# Side-chain substitutions in a nanobody against a PqqD family protein

Target, an HPr-rel-A system PqqD family protein from Rhodoferax koreense: MSLWSRAGSGEHVYREWPDEDHAVVYDAASGSTHLVELLGMEVLQLLESSPRTPAEIAEVLAARFDEQDGPAIVEYIKTTLLQLQDAGLVVSKSL

Starting nanobody: QVQLQESGGGLVQAGGSLRLSCAASGNRRDLYLLGWYRQAPGKEREFVAAIFRPGVAFYADSVKGRFTISRDNAKNTVYLQMNSLKPEDTAVYYCASLFKQYWGQGTQVTVSS

A model of the two together, with the target as the first chain:
């Protein structure tokens, strides 16, 4: 079980467009700009308020699914978190 | 604002096939996760299948191997191919936008034995 949080303490600025598959995230602390999938942006925005486990993220984003389908959605969320971690946008802590 | 319009329902004999379509409109964020739910008379609505915009799909155990969800992002249309239909699949099928909890009006599927 892992707890995920945003990396660093700097401001993130998000820009999205209605007809685009990606959003842009500017990390003010590092000055870096990142292109992220829209799901990645949703995940980052949830983590702005508090650290969360993948299951907690899935519950917010996919509360409309039956519980029996939760594990597959959780695995997709973990994949997204790993991509964000590779970009330096989130970090994890084992619980 | 999301709008969802289902089509393709009808009457079919057990073992047959139907293909449902859902024409969606809205911004891409709200349409990122689309899916199908169904509700038989007197029962709770149940999950059938969902698909993320990149094409990752999820299915209820009761339909795995028989139903296939797909999407055409250029047309903002989601499809549900239903094969090997059973009387238990009889329900109103609803297209849904799952990030924002929008629902279509539903299309009736009736499977006769």
């Amino acid at each position: 079980m892992s707890l995920w949080s945003r990396a660093g303490s700097g401001e993130h600025v998000y820009r999205e467009w209605p007809d685009e598959d990606h959003a842009v995230v500017y990390d003010a602390a590092s000055g870096s700009t990142h292109l992220v999938e829209l799901l990645g942006m949703e995940v980052l925005q949830l983590l702005e308020s508090s650290p969360r486990t993948p299951a907690e993220i899935a519950e917010v984003l996919a509360a409309r699914f039956d519980e029996q389908d939760g594990p597959a959605i959780v695995e997709y969320i973990k994949t997204t978190l790993l991509q964000l971690q590779d970009a330096g946008l989130v970090v994890s802590k084992s619980l | 604002q999301v709008q969802l319009q289902e089509s393709g329902g009808g009457l079919v004999q057990a073992g047959g096939s139907l293909r449902l379509s859902c024409a969606a409109s809205g911004n891409r964020r709200d349409l990122y996760l689309l899916g199908w739910y169904r509700q038989a008379p007197g029962k709770e609505r149940e999950f059938v299948a969902a698909i993320f915009r990149p094409g990752v799909a999820f299915y209820a155990d009761s339909v795995k191997g028989r139903f296939t969800i797909s999407r055409d992002n250029a047309k903002n249309t989601v499809y549900l191919q239903m094969n090997s239909l059973k009387p238990e699949d009889t329900a109103v099928y609803y297209c849904a936008s799952l990030f924002k909890q929008y629902w279509g009006q539903g299309t009736q599927v009736t499977v006769s034995s």

Residues are numbered sequentially along each chain, without an antibody numbering scheme. The target site is largely helical. It combines hydrophobic and aromatic residues, including L38, L39, L61, I73 and Y76, with acidic ones such as E37, E42 and E75, and loops add D21 and the stretch from A62 to D66.

All structures and outcomes here are computed, with a model's assessment of the interface standing in for any experiment. Each mutant is built from the best design so far, called the parent, and compared with it. The first parent is the starting nanobody, which the model cannot place on the target with confidence.

## F to Y at position 99

Changing F to Y at position 99, in CDR3, ranks worse. The substitution adds a hydroxyl to the aromatic ring. Neither version has a reliable pose, so no particular contact explains the result, and F99 stays.

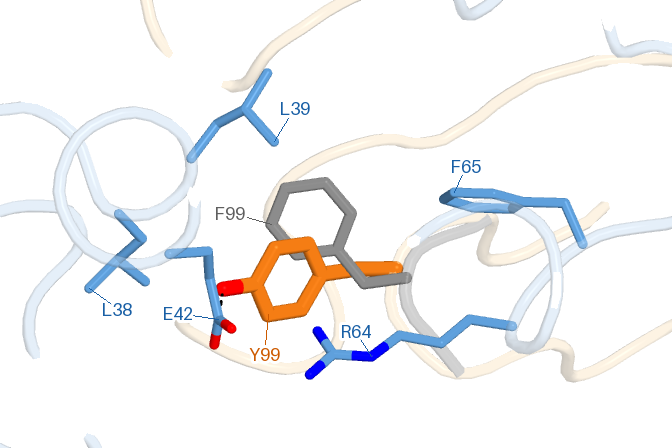
F to Y at position 99 near target L38, L39, E42, R64 and F65, with the old binder laid onto the new pose, the old side chain gray, the new one orange and target residues blue. Only one of the repeated predictions is pictured each time, with dashes for its possible hydrogen bonds; the text counts only contacts that most of the models share.

## F to Y at position 52 and L to G at position 98

Pairing F to Y at position 52 in CDR2 with L to G at position 98 in CDR3 gives a predicted loss. One substitution makes a ring more polar, and the other removes a hydrophobic side chain. The pose remains uncertain and the effects cannot be separated. Neither is kept.

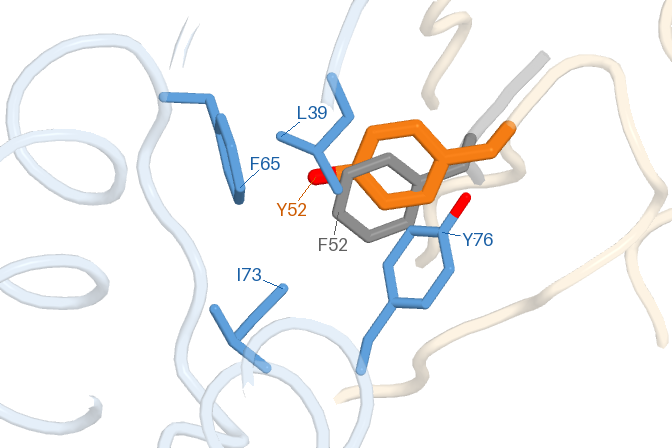
F to Y at position 52, with target L39, F65, I73 and Y76.

## F to H at position 58

With F to H at position 58, in CDR2, the mutant ranks lower. Histidine offers a smaller, more polar ring, but without a dependable pose on either side, its effect on contacts is unknown. The parent retains F58.

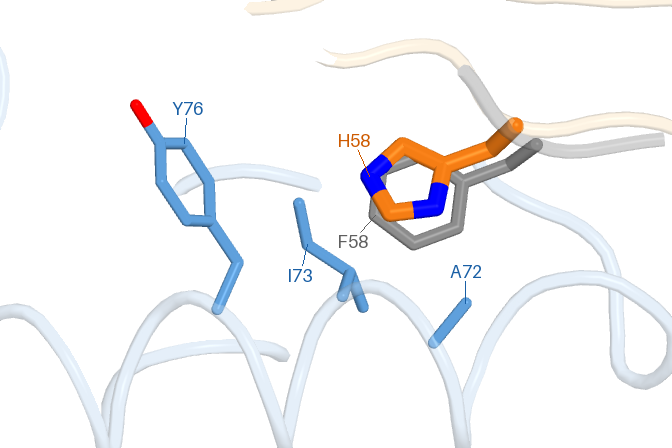
F to H at position 58, with target A72, I73 and Y76.

## P to R at position 54

Substituting P to R at position 54, also in CDR2, is inferior by the score. A long, positive side chain might seem suited to an acidic target, yet the placement stays unresolved and no contact accounts for the loss. The substitution is dropped.

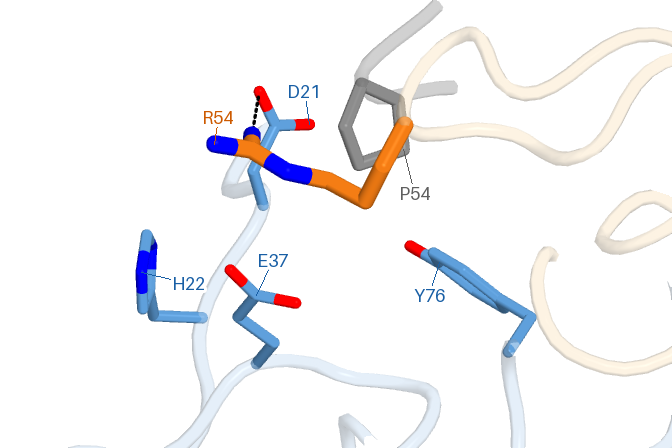
P to R at position 54, with target D21, H22, E37 and Y76.

## L to N at position 98

Predicted binding is reduced by L to N at position 98. A polar amide replaces a hydrophobic group of similar size, which could cost nonpolar packing, although neither structure is certain enough to show this. The starting nanobody remains the parent.

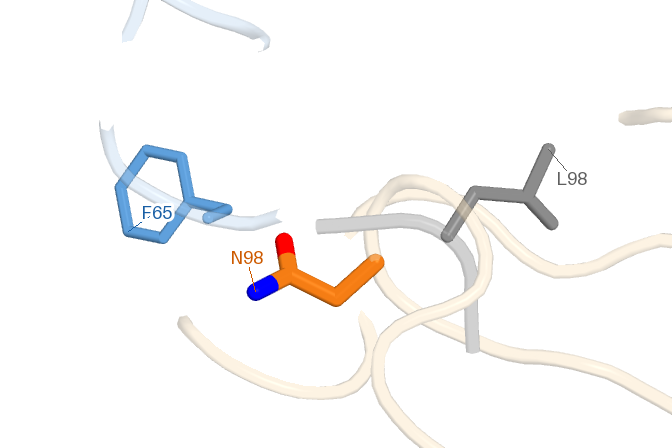
L to N at position 98 near target F65, with the old binder laid onto the new pose.

## F to G at position 52 and P to Q at position 54

Together, F to G at position 52 and P to Q at position 54 rank far better, and the nanobody now adopts a confident pose. Binder G52 only grazes target Y76, while binder Q54 lies against target E37 and forms hydrogen bonds with E37 and Q83.

Removing the ring at position 52 may let CDR2 approach the helix carrying Y76, or the new amide may secure the loop. This mutant alone cannot distinguish those explanations. It becomes the parent, carrying both substitutions forward.

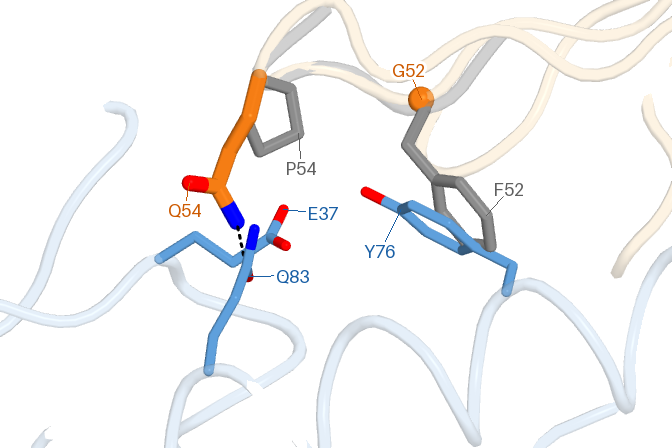
F to G at position 52 and P to Q at position 54 near target E37, Y76 and Q83, with the old binder laid onto the new pose.

## L to Y at position 33

L to Y at position 33, in CDR1, produces a large predicted loss. The parent's leucine rests on target A72, I73 and Y76, a mostly nonpolar helix face. With tyrosine, the model no longer settles on a pose, suggesting that the longer, rigid side chain fits this surface poorly. L33 stays.

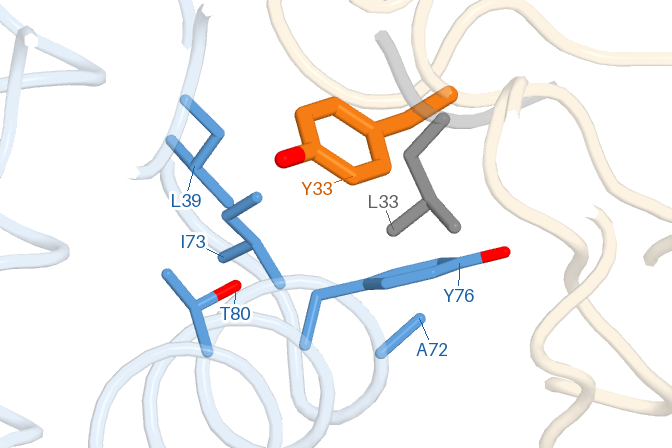
L to Y at position 33, with target L39, A72, I73, Y76 and T80.

## G to V at position 52 and F to A at position 58

The combination of G to V at position 52 and F to A at position 58 ranks far lower. In the parent, G52 sits just within reach of target Y76, and F58 covers target E75 and Y76. The mutant has no reliable placement. Valine may crowd the helix, alanine may leave too little packing surface, or both. Both substitutions are discarded.

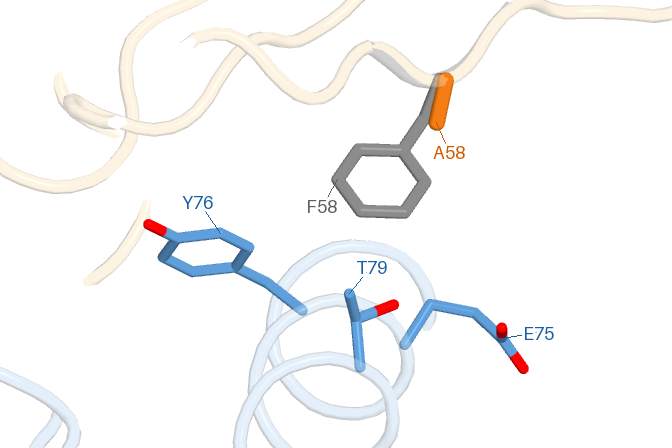
F to A at position 58 near target E75, Y76 and T79, with the mutant laid onto the earlier design's pose.

## R to N at position 53 and F to L at position 99

Predicted binding is greatly reduced when R to N at position 53 accompanies F to L at position 99. The parent's R53, in CDR2, forms a salt bridge with target D21, and its backbone hydrogen-bonds to target Y76. Binder F99 nestles among target L39, L61, I73, Y76 and I77, with a main-chain hydrogen bond to the backbone of A63.

The mutant gives up both a charge and an aromatic ring, and its pose becomes uncertain. Either change could be responsible, and neither is carried forward.

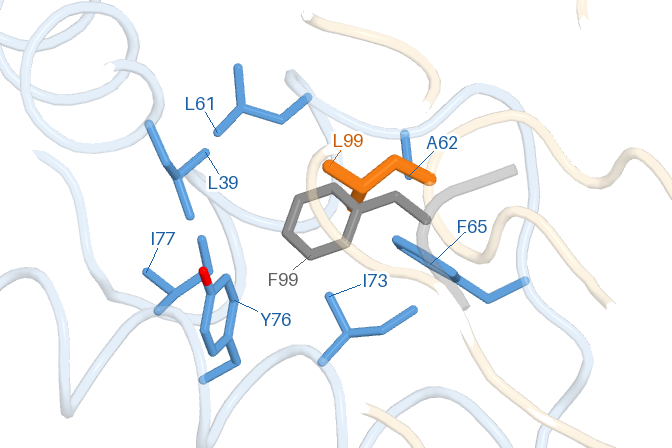
F to L at position 99, with target L39, L61, A62, F65, I73, Y76 and I77.

## R to K at position 28

R to K at position 28, in CDR1, leaves predicted binding essentially unchanged. Arginine touches target L38 and hydrogen-bonds to the backbone of W17. Lysine instead lies along target D19 and E20 and makes a salt bridge with D21. Elsewhere, binder Q101 loses its hydrogen bond to the backbone of target R64.

This acidic region seems to offer a flexible, positive side chain alternative partners of similar value. The parent keeps R28.

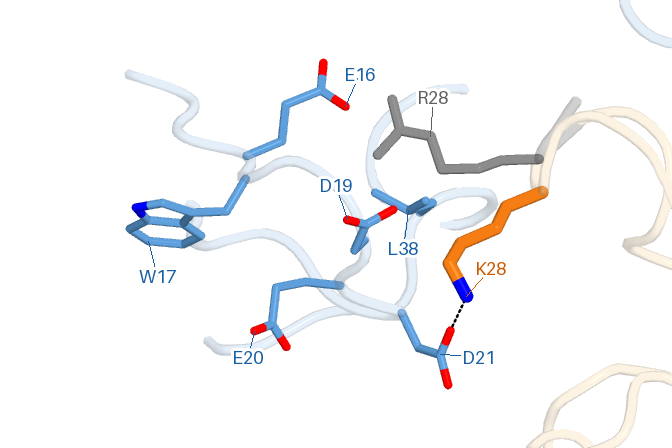
R to K at position 28, with target E16, W17, D19, E20, D21 and L38.

## L to G at position 98

Made alone in the current parent, L to G at position 98 ranks far worse. Leucine packs against target I73, whereas the glycine mutant cannot be placed confidently. Glycine removes that hydrophobic contact and may also loosen the backbone next to binder F99. The earlier loss with asparagine is consistent with a preference for a nonpolar side chain here, and L98 is retained.

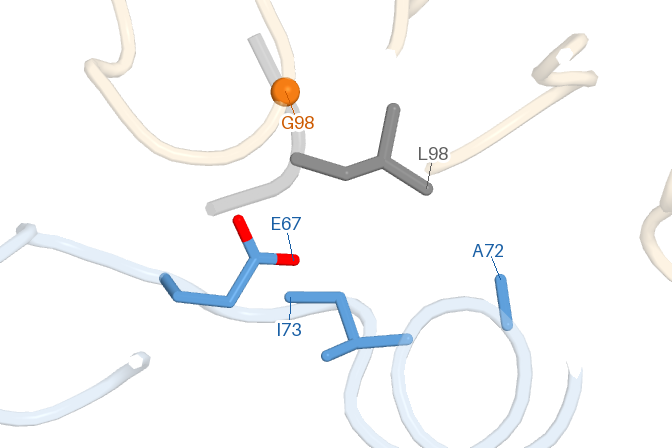
L to G at position 98, with target E67, A72 and I73.

## R to W at position 29

A large predicted loss follows R to W at position 29, in CDR1. The parent's arginine makes a salt bridge with target E42, while the tryptophan mutant lacks a dependable pose. Losing the charge need not be the cause, since a broad, rigid indole may simply be hard to accommodate here. The parent is unchanged.

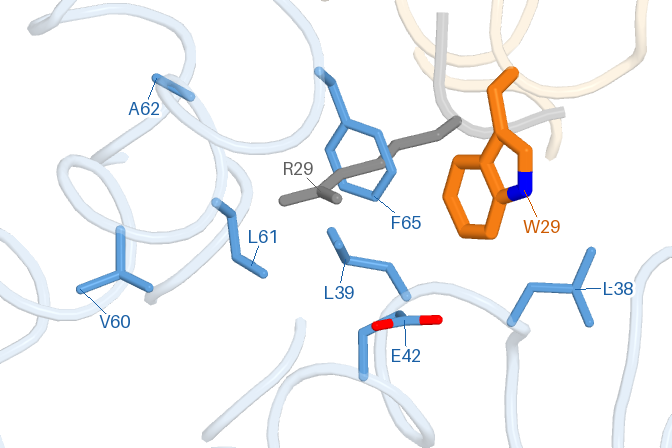
R to W at position 29, with target L38, L39, E42, V60, L61, A62 and F65.

## F to I at position 99

F to I at position 99 is inferior by the score. Isoleucine preserves the backbone hydrogen bond with target A63 but loses the ring's packing against target L39, L61, I73, Y76 and I77. Hydrophobicity alone therefore seems insufficient, as the shorter, branched side chain apparently cannot fill the same space. F99 stays.

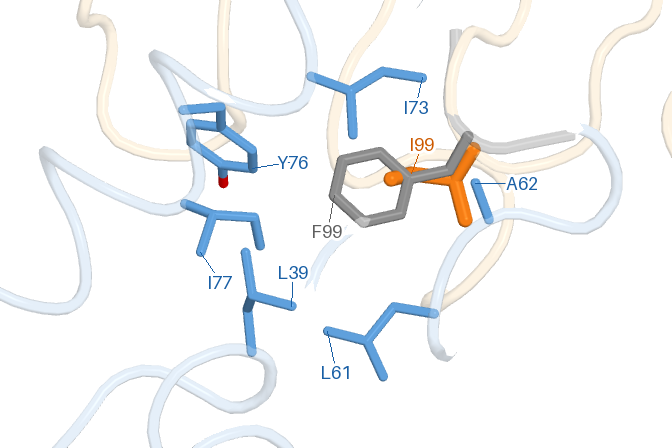
F to I at position 99, with target L39, L61, A62, I73, Y76 and I77.

## L to G at position 33

The mutant with L to G at position 33 ranks far lower. No side chain remains to cover target A72, I73 and Y76, and confidence in the pose is lost. Since tyrosine also fares badly, this spot appears to need a nonpolar group of about leucine's size. L33 is kept.

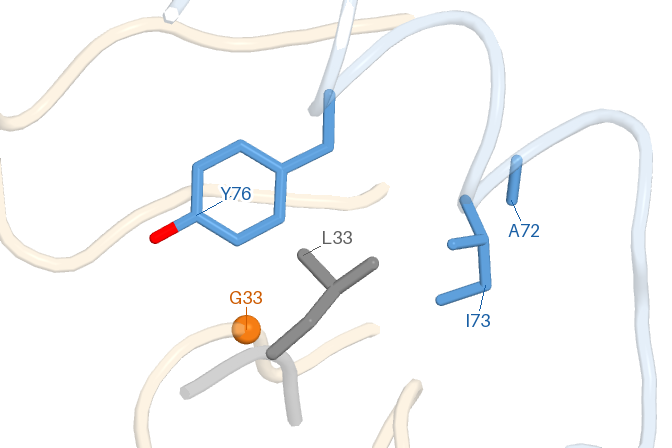
L to G at position 33, with target A72, I73 and Y76.

## F to Y at position 58

With F to Y at position 58, the design ranks about the same. The ring still lies on target E75 and Y76, and tyrosine adds hydrogen bonds to target T79 and the backbone of Y76. These may only repay the cost of taking the hydroxyl out of water. The shared ring packing seems to matter more, and the parent keeps F58.

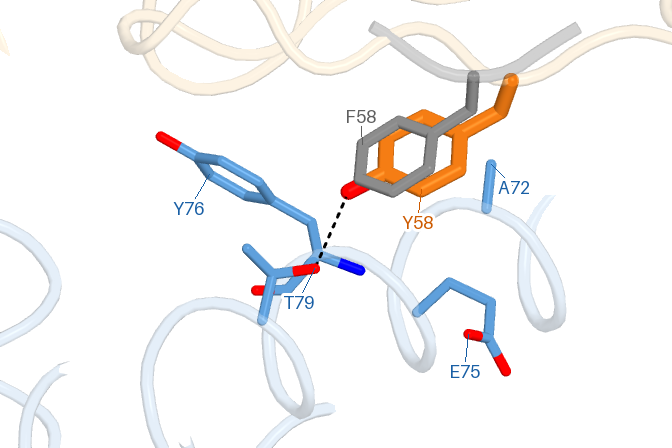
F to Y at position 58, with target A72, E75, Y76 and T79.

## R to L at position 53

R to L at position 53 is roughly neutral by the score. The salt bridge with target D21 disappears, while the hydrogen bond from the binder backbone to target Y76 survives. The charge thus appears dispensable. This points toward F to L at position 99 as a cause of the earlier paired loss, although asparagine at position 53 could behave differently from leucine. R53 remains.

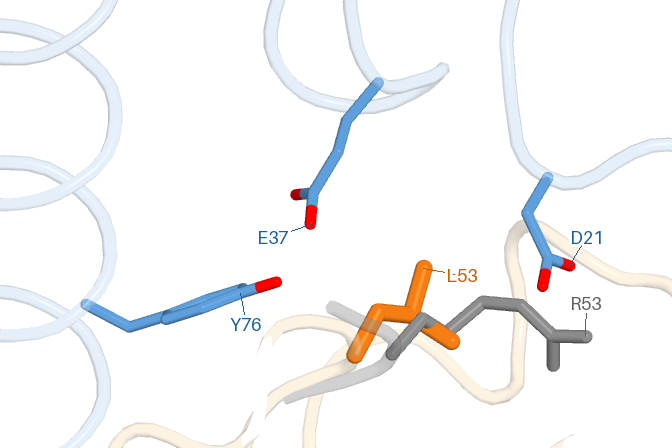
R to L at position 53, with target D21, E37 and Y76.

## Q to P at position 54

Reverting Q to P at position 54 leaves predicted binding about level. Proline gives up the hydrogen bonds to target E37 and Q83 but packs against E37 and Y76. Binder F99 also loses contact with target I77.

This mutant differs from the starting nanobody only by F to G at position 52, so it isolates that substitution: glycine is enough for the large predicted gain seen earlier. The parent retains Q54.

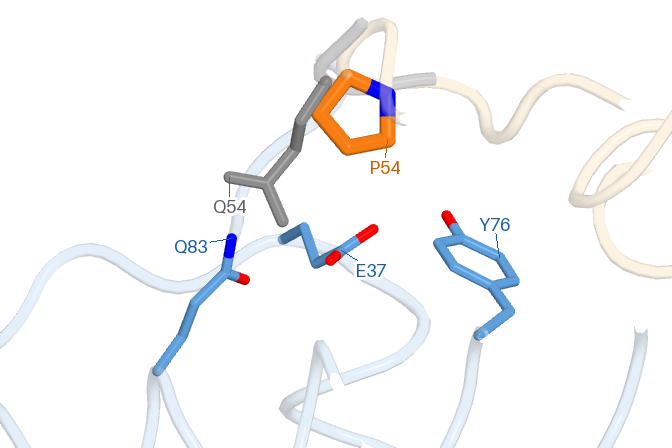
Q to P at position 54, with target E37, Y76 and Q83.

## Q to N at position 54

Predicted binding is improved by Q to N at position 54. Asparagine, shorter by a methylene, still packs against target E37 but lacks glutamine's hydrogen bonds to E37 and Q83. The contacts do not explain the gain. Asparagine may suit the loop's backbone shape, as it often does in turns. This mutant becomes the parent.

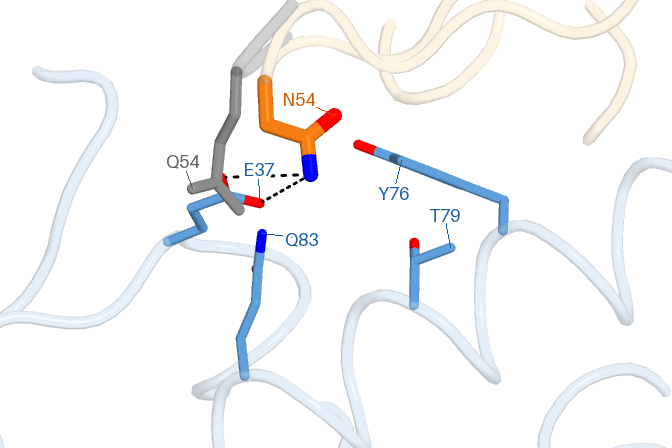
Q to N at position 54, with target E37, Y76, T79 and Q83.

## R to S at position 29

R to S at position 29 ranks higher. Arginine packs against target E42 and forms a salt bridge with it, whereas serine makes no persistent target contact. Meanwhile, binder Q101 in CDR3 gains packing against target F65 and loses both its packing on R64 and its hydrogen bond to that residue's backbone.

Given the loss with tryptophan, a plausible reading is that a small side chain here lets the binder settle more comfortably, outweighing the salt bridge. S29 is carried forward.

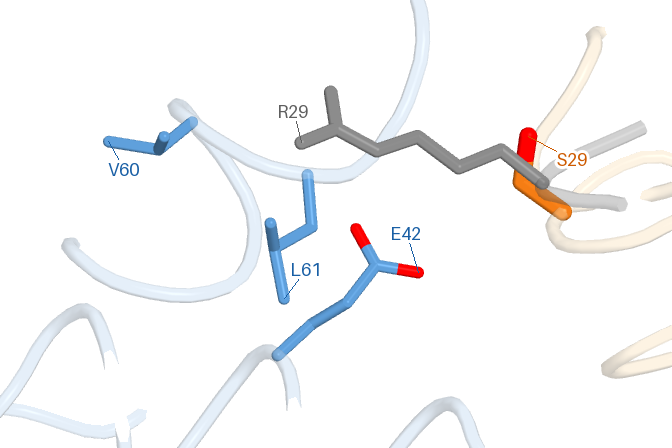
R to S at position 29, with target E42, V60 and L61.

## The resulting design

The best design overall carries R to S at position 29, F to G at position 52 and P to N at position 54. It ranks far better than the starting nanobody, and its predicted interface is moderately confident.

Final sequence: QVQLQESGGGLVQAGGSLRLSCAASGNRSDLYLLGWYRQAPGKEREFVAAIGRNGVAFYADSVKGRFTISRDNAKNTVYLQMNSLKPEDTAVYYCASLFKQYWGQGTQVTVSS

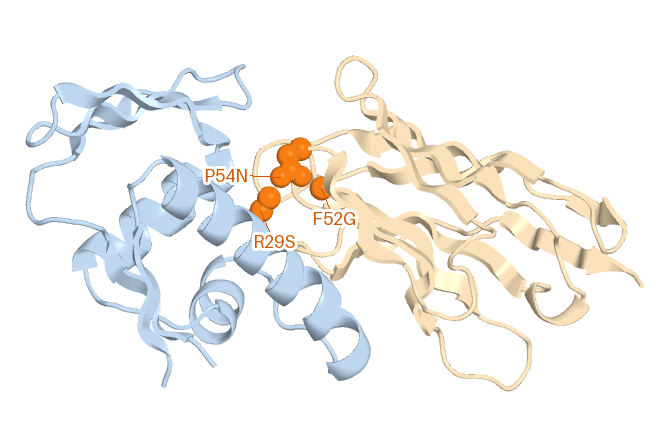
The whole final complex, with the target pale blue, the binder pale orange and side chains that differ from the start as orange spheres.

## What this target wants from a binder

The predictions favor well-fitted hydrophobic packing around target I73 and Y76. Binder position 99 does best with phenylalanine, which reaches target L39, L61, A62, I73, Y76 and I77 while its backbone pairs with A63. Leucines at binder positions 33 and 98 cover the neighboring helix surface, and position 58 accepts phenylalanine or tyrosine against target E75 and Y76.

Small residues are favored nearby: glycine at binder position 52 above all, asparagine at 54 and serine at 29. Charge seems less decisive. Binder R28 and R53 end up paired with target E16 and D21, respectively, but lysine at 28 and leucine at 53 rank about as well in the parent tested. Other modelled contacts are untested by substitution, including binder Y32 with target L38, L39 and E42, and framework Y37, R45 and F47 with target D69, Q68 and A72, respectively.

The predictions argue against large rings at binder positions 29, 33 and 52, against glycine at 33 or 98, and against replacing the phenylalanine at 99. They also give little reason to add hydrogen bonds or salt bridges for their own sake, since fit appears to count for more on this surface.